Antibody Fv design against ribosomal protein L7Ae from Thermanaeromonas

Target sequence: MERKVREIFGLALRARKLAWGARAVKAGLKKGEIHFVWIAKDASSRLQEDFQQACRRAGVKIAIGGTKQELGCALGKEPCAVIGLKDIGFASLIQQALKGVDGKSLR

Starting Fv, with its heavy chain (HC) and light chain (LC) each numbered sequentially: VH: QVQLLESGGGLVQPGRSLRLSCAASGFTLRNEDMHWVRQPPGKGLEWVSGSSSDSSTTVYADSVKGRFTISRDSAKNSLHLQMNSLRVEDTALYYCAKLDWIYYDDGGPVEFLDIWGQGTMVTVSS VL: AIRMTQSPSSLSASVGDRVTITCRASQSIRSGLNWYQQKPGKAPNLLIYAASKLQSGVPSRFSGSGSGTDFTLTISSLQPEDFATYYCQQDYDDPLTFGGGTKVEIK

Backbone model:
Amino acid sequence: MERKVREIFGLALRARKLAWGARAVKAGLKKGEIHFVWIAKDASSRLQEDFQQACRRAGVKIAIGGTKQELGCALGKEPCAVIGLKDIGFASLIQQALKGVDGKSLR
Amino acid sequence: QVQLLESGGGLVQPGRSLRLSCAASGFTLRNEDMHWVRQPPGKGLEWVSGSSSDSSTTVYADSVKGRFTISRDSAKNSLHLQMNSLRVEDTALYYCAKLDWIYYDDGGPVEFLDIWGQGTMVTVSS
Amino acid sequence: AIRMTQSPSSLSASVGDRVTITCRASQSIRSGLNWYQQKPGKAPNLLIYAASKLQSGVPSRFSGSGSGTDFTLTISSLQPEDFATYYCQQDYDDPLTFGGGTKVEIK
């Protein structure tokens, strides 16, 4: 997980704009409250597929990376498979950071 | 559910203009990168133009640059392609397509055209 | 622009056959390759993204492999509904470019 991404998630956590855990993120997606999802790469294939489908239905972008341990450690919390951003502003910042860094965009 | 529907095609003479429309339903077009892809009869797929989700970036294939303009209508949730100075070689079925992406921390974003319309036919003939 | 070369341009096979289609990029595109299926009179449908990842709802008889410049789409047991033209497409660098297509005919 890149430093900029960790910083944005940390800010979102402190602002109470972070959903943490698969159940909380899934529920938030159904309510339209989640605007970006990060899922650990060591989450089961079934869980990754379920969240990819849920995000596609909701029009929400998803990132896959890090282990459950790394996600928990980065936020000072227990290991976790799924994190969601409840704020459009934080979601926009992360998407810009992720897409702009690798340069795969319209130009 | 999620759909793209193109319209505005037809038969025109060389040098004339057409305006294609693409209506999106089931999602908000302003949040997505959108593309036009064309297919001449019996031939392969050719990318034509793209518009970034924030509308800050538009790009064109060299074969259409200066003649075609991609644009969006947020109120109507639609994508448009203004085609000026049409040529016989512009004859094709024109598709509207939505780009989606997934970020992987070991490979960066992967991008793909996940939703396509059924196309609108443009025939340029004397 | 990155040139994509598909081979063969067409092939004929029987139901149940293993079919292999190749795609070569003019430069390394790492895993930035997608495969689409287009049936006559229909729009293309995404089959595979990131070289090897199956889109939701795609039968498991489809698989993709490769990285760098050489990529393969495999249909393990050809079905009558697989009669179609297949296109590769790179997403590594702008502009997006497609291969010339491979028409699969079922005997």

All structures and binding outcomes here were predicted by computation, and none was measured.

1. The first mutant carried LC G32Y, at a CDR-L1 glycine with no stable target contact. Predicted affinity was essentially unchanged, and the starting design remained the current lead. The tyrosine packed against target K104, and LC D91 formed a salt bridge to the same lysine, while HC S52 lost contact with target L106. Added contacts did not amount to a better interface.

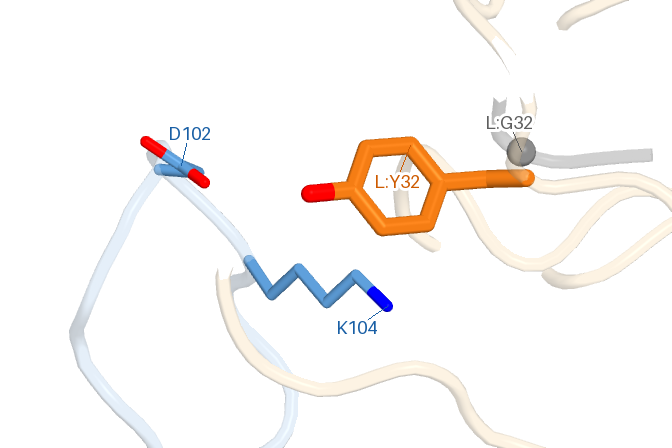
LC G32Y near target D102 and K104, with the old side chain gray, the new one orange and target residues blue. Here and below, any dashes link polar atoms that lie close in one sampled model; some don't hold up in repeat predictions, and the text doesn't count them.

2. HC Y103D and HC G108R were combined in CDR-H3. Y103 had packed against target W38, A63 and L98 and made backbone hydrogen bonds with the strand residues I62 and I64, whereas G108 only grazed target D102. The predicted effect was strongly negative. No reliable binding pose emerged. A carboxylate probably suited the hydrophobic patch poorly, although the arginine may also have contributed.

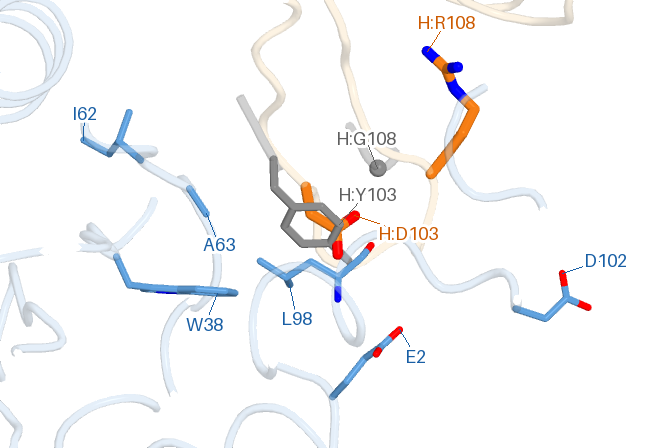
HC Y103D and HC G108R with target W38, I62, A63, L98 and D102.

3. HC Y104A shortened the next CDR-H3 residue, whose ring lay against target I64. The modelled interaction became much weaker. Alanine scarcely reached I64, suggesting that a large side chain was needed to cover this nonpolar part of the strand.

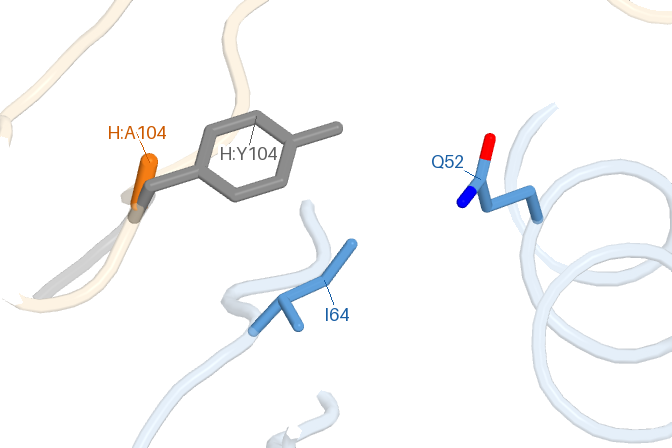
HC Y104A beside target Q52 and I64.

4. LC Q55F replaced a CDR-L2 glutamine that only brushed the helix residue R56 of the target. The modelled interface improved, and this mutant became the current lead. The phenylalanine packed against R56, plausibly because an aromatic face suits arginine's flat, charged group and aliphatic stem. Elsewhere, HC T57 gained a hydrogen bond to the backbone of target R107, HC E111 packed against target S105, and LC R30 formed a salt bridge with target D102.

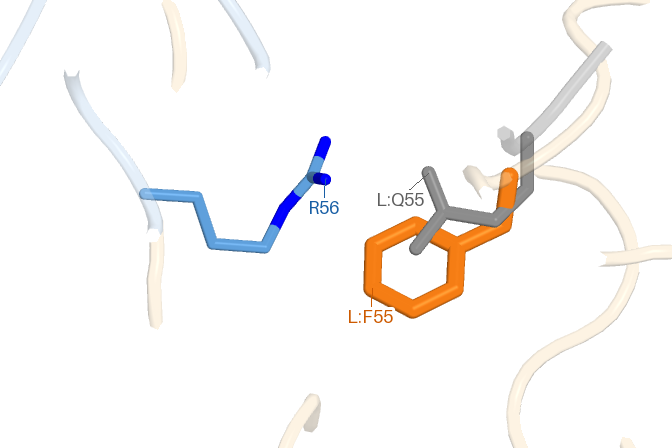
LC Q55F beside target R56.

5. HC Y103R, made alone, changed the tyrosine that contacted target W38, A63 and L98. Predicted affinity was far lower. Arginine kept both backbone hydrogen bonds and still touched A63 and L98, but lost W38, and the three secondary contacts gained in mutant 4 disappeared. Backbone pairing was apparently insufficient without a suitable side chain in the hydrophobic patch.

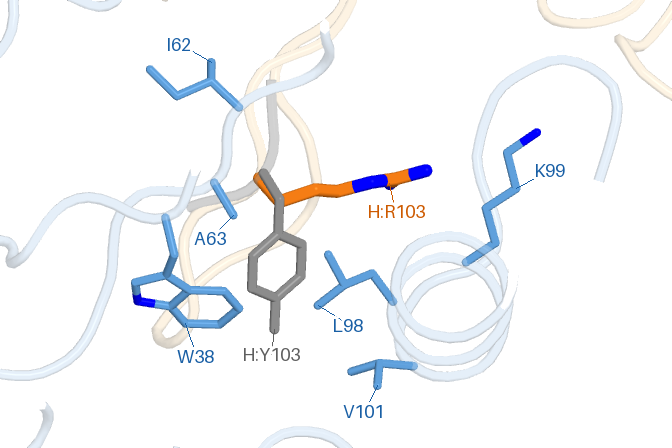
HC Y103R among target W38, I62, A63 and L98.

6. This mutant paired HC S52N, at a CDR-H2 serine touching target L106, with LC S56G, at a CDR-L2 serine hydrogen bonded to target Q53. The predicted effect was neutral, and the current lead stood. Asparagine still touched L106, while glycine gave up the hydrogen bond and only skimmed target R56. HC E111 gained a salt bridge with target R107, and the secondary contacts from mutant 4 were again lost. Neither those contacts nor the Q53 bond seemed essential, though gains may have offset losses.

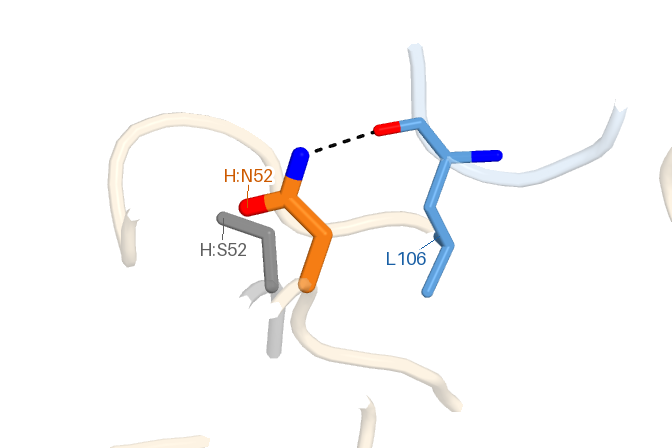
HC S52N beside target L106.

7. HC S52R was combined with HC Y103R, altering the serine at target L106 and the tyrosine at target W38, A63 and L98. The modelled interface deteriorated sharply. The pose shifted, and HC H35 and V59 lost contact with L106. HC R52 touched L106 but placed its positive charge near target K99. HC R103 reached target V101 but lost W38 and the backbone bond to I62. Since Y103R was very damaging alone, any additional cost of the charge repulsion could not be judged.

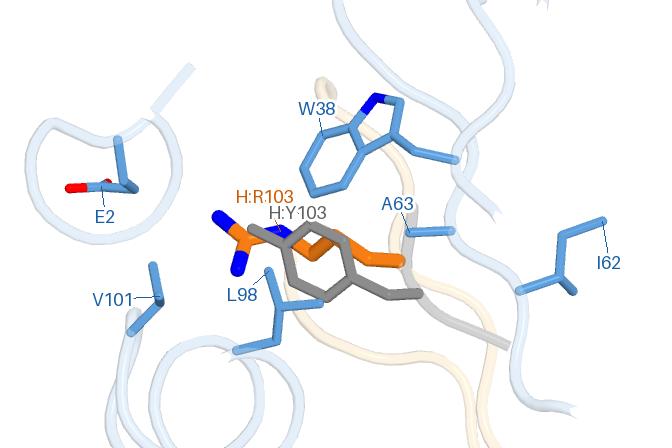
HC Y103R among target W38, I62, A63, L98 and V101.

8. HC T57Y and HC W101Y were tested together. T57, in CDR-H2, had packed against target R107 and hydrogen bonded to its backbone, and W101, in CDR-H3, had spanned target K61, Q95 and K99. A much weaker modelled interaction resulted. The pose moved, HC Y57 made no lasting contact, and HC Y101 retained only K99. The smaller ring probably covered these long side chains less well than tryptophan, but the two replacements were not separated.

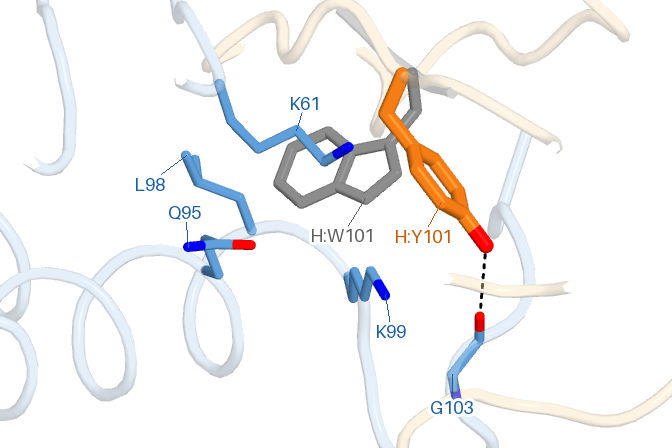
HC W101Y near target K61, Q95, L98 and K99.

9. HC I102L exchanged the CDR-H3 isoleucine resting on target I62 for its isomer. Predicted affinity fell steeply. Leucine still packed against I62, and LC D94 gained a hydrogen bond to the backbone of target S105, while HC E111 and LC R30 lost their contacts. These changes did not explain so large an effect. One possibility is that β-branched isoleucine better supported the extended backbone needed for strand pairing.

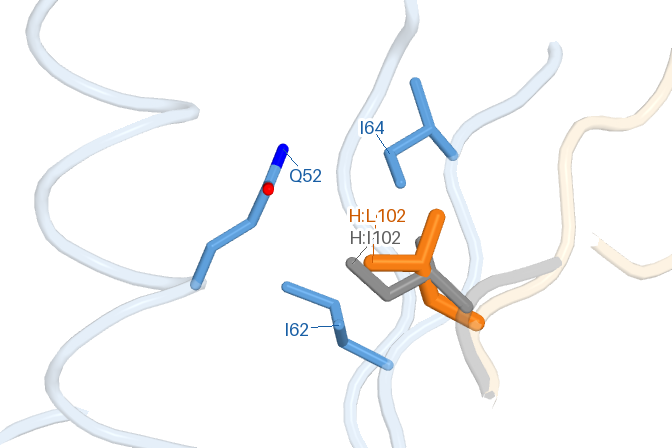
HC I102L near target Q52, I62 and I64.

10. HC Y103M, at the tyrosine contacting target W38, A63 and L98, was accompanied by LC S56Q, at the serine bonded to target Q53. The predicted effect was large and negative. Glutamine preserved the Q53 bond, and methionine kept the backbone pairing and the contacts with A63 and L98. However, W38 was no longer contacted, and the salt bridge from HC D33 to target K99 was among the other losses. Although methionine was not tested alone, the result suggested that hydrophobicity could not substitute for the aromatic ring.

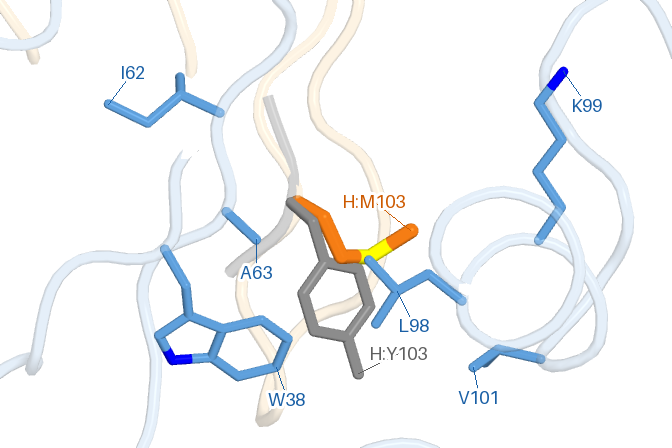
HC Y103M among target W38, I62, A63 and L98.

11. Two acidic CDR-H3 residues were changed by HC D100N and HC E111Y. D100 had formed a salt bridge with target K61, and E111 had packed against and hydrogen bonded to target S105. Predicted affinity was higher, so both replacements joined LC Q55F in the current lead. Asparagine held K61 through a hydrogen bond, and tyrosine packed against target R107. LC D91 and D93 gained backbone hydrogen bonds with R107, and HC D105 gained a salt bridge with target K41, while the HC T57 bond to R107 and the LC R30 salt bridge were lost. Better anchoring of the target's C-terminal residue was a plausible cause, but neither replacement could be credited individually.

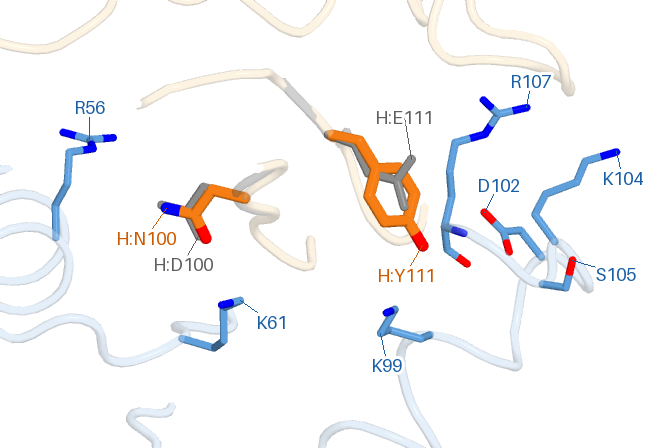
HC E111Y and HC D100N with target K61, S105 and R107.

12. LC Y92D introduced a negative charge at a CDR-L3 position only marginally in contact with target K104 and R107. The modelled interaction was about as strong as before, and the replacement was not kept. Aspartate remained marginal and formed no salt bridge. LC R30 came near the like-charged K104, and the bonds from HC D105 to target K41 and from LC D93 to R107 were lost. An opposite charge that was merely nearby seemed to offer little.

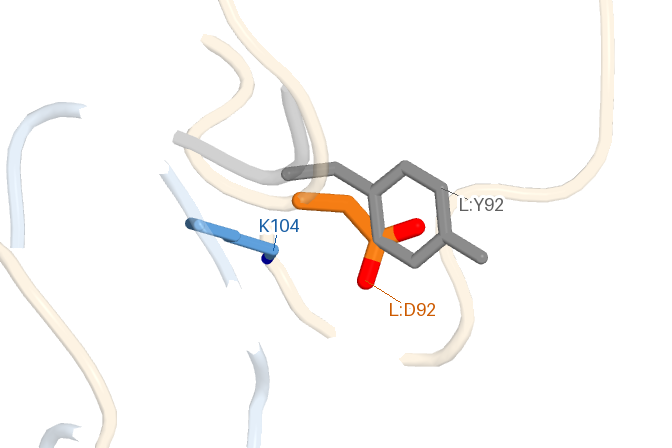
LC Y92D near target K104.

13. HC P109N replaced a CDR-H3 proline packed against target D102, while LC Y92F removed the hydroxyl from the tyrosine skirting target K104 and R107. The modelled interface deteriorated greatly. Asparagine added a hydrogen bond to D102 and phenylalanine stayed peripheral, but HC N100 lost its bond to target K61 and HC Y103 its backbone bond to target I62. Because LC position 92 had tolerated aspartate, the likelier cause was the loss of proline, which may have held the loop in shape.

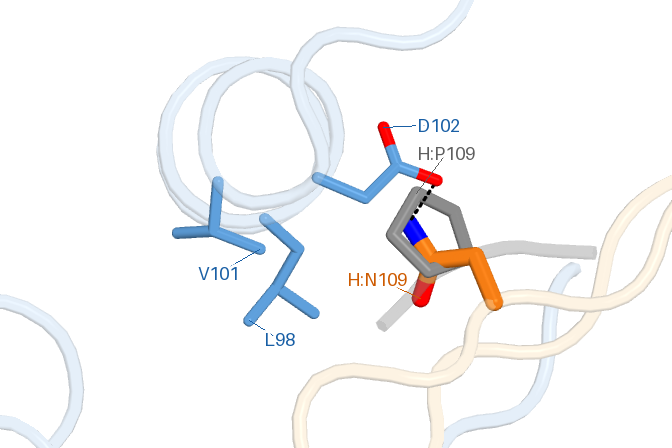
HC P109N near target L98, V101 and D102.

14. HC S52M was paired with HC Y103R. In the current lead, S52 lightly touched target S105 and L106, and Y103 still sat against target W38, A63 and L98 while pairing with the strand. Predicted affinity dropped drastically. The complex could not be modelled with confidence, so no new contacts could be assigned. The result agreed with the earlier cost of Y103R and revealed little about the methionine.

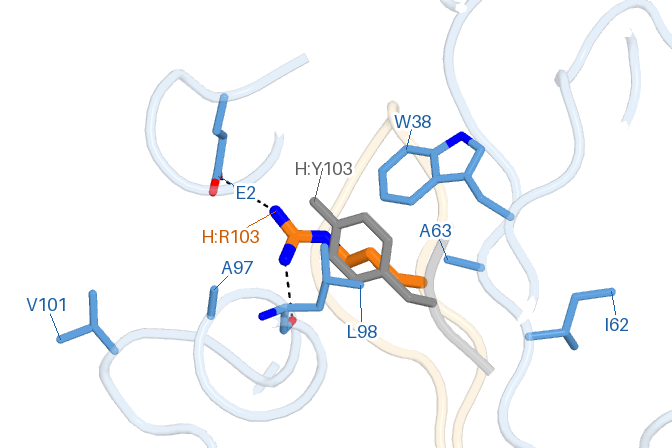
HC Y103R with target W38, I62, A63, L98 and V101.

15. HC D33Y changed the CDR-H1 aspartate that formed a salt bridge with target K99. The modelled interaction got weaker. Tyrosine packed against target K99, L106 and R107, but the charge pair was gone, as was the one between HC D105 and target K41. Broader packing apparently did not repay the loss of a negative partner for K99.

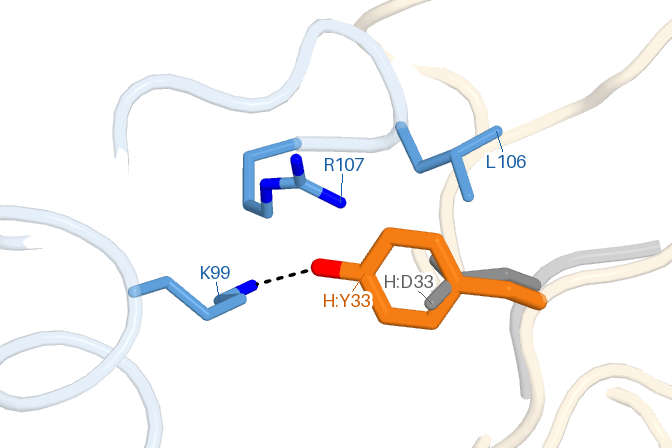
HC D33Y near target K99, L106 and R107.

16. HC V59I enlarged a CDR-H2 valine touching target L106, and HC D105T altered a CDR-H3 aspartate. That aspartate had formed a salt bridge with target K41, paired with the I64 backbone, packed against G65 and hydrogen bonded to the G66 backbone. The predicted effect was negative. Isoleucine maintained the L106 contact. Threonine kept I64 and G65 and reached target W38, but lost K41 and G66, and LC D93 lost its bond to target R107. The missing carboxylate was the more probable cause, though it was not isolated.

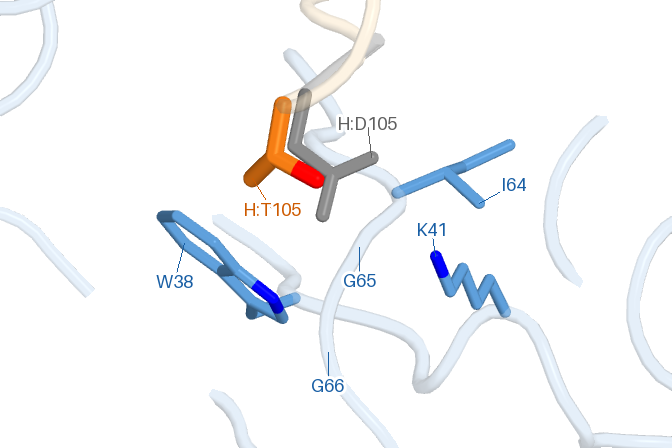
HC D105T near target W38, K41, I64, G65 and G66.

17. HC G107I added bulk at a CDR-H3 glycine that had no consistent target contact. Predicted affinity hardly moved, and the current lead was retained. Isoleucine did not engage the target either, which probably explained why it made so little difference.

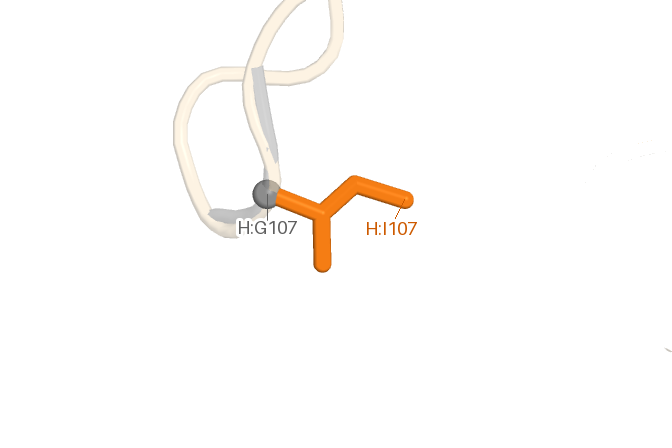
HC G107I, with no target residue close enough to be drawn.

The best design overall was mutant 11, which carried LC Q55F, HC D100N and HC E111Y. It had higher predicted affinity than the starting Fv and a confidently modelled interface.

Final sequence: VH: QVQLLESGGGLVQPGRSLRLSCAASGFTLRNEDMHWVRQPPGKGLEWVSGSSSDSSTTVYADSVKGRFTISRDSAKNSLHLQMNSLRVEDTALYYCAKLNWIYYDDGGPVYFLDIWGQGTMVTVSS VL: AIRMTQSPSSLSASVGDRVTITCRASQSIRSGLNWYQQKPGKAPNLLIYAASKLFSGVPSRFSGSGSGTDFTLTISSLQPEDFATYYCQQDYDDPLTFGGGTKVEIK

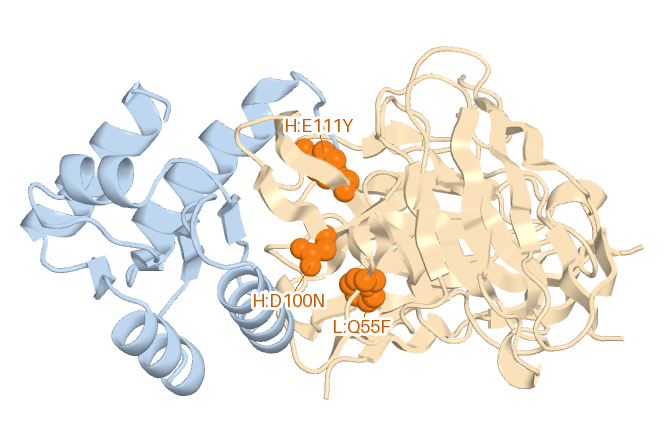
The final complex, with the target pale blue, the binder pale orange and side chains differing from the start shown as orange spheres.

The predictions favored a binder whose CDR-H3 paired with the target strand at I62 and I64 and covered the adjoining nonpolar surface. This core preferred isoleucine at HC 102, tyrosine at HC 103 against target W38, A63 and L98, and tyrosine at HC 104 against target I64. Tryptophan at HC 101 and proline at HC 109 also appeared worth keeping, on the less direct evidence of double mutants.

Around that core, the predictions favored aspartate at HC 33 for target K99 and probably at HC 105 for target K41 and G66. Target K61, which also had a salt bridge from HC E32, accepted neutral asparagine at HC 100. Aromatic rings suited two target arginines: phenylalanine at LC 55 for R56 and, in combination with HC D100N, tyrosine at HC 111 for R107. The changes to avoid were removing the core's aromatic rings, altering the branching at HC 102, and trading the HC 33 salt bridge for bulk. The replacements tried alone at LC 32, LC 92 and HC 107 brought no predicted benefit.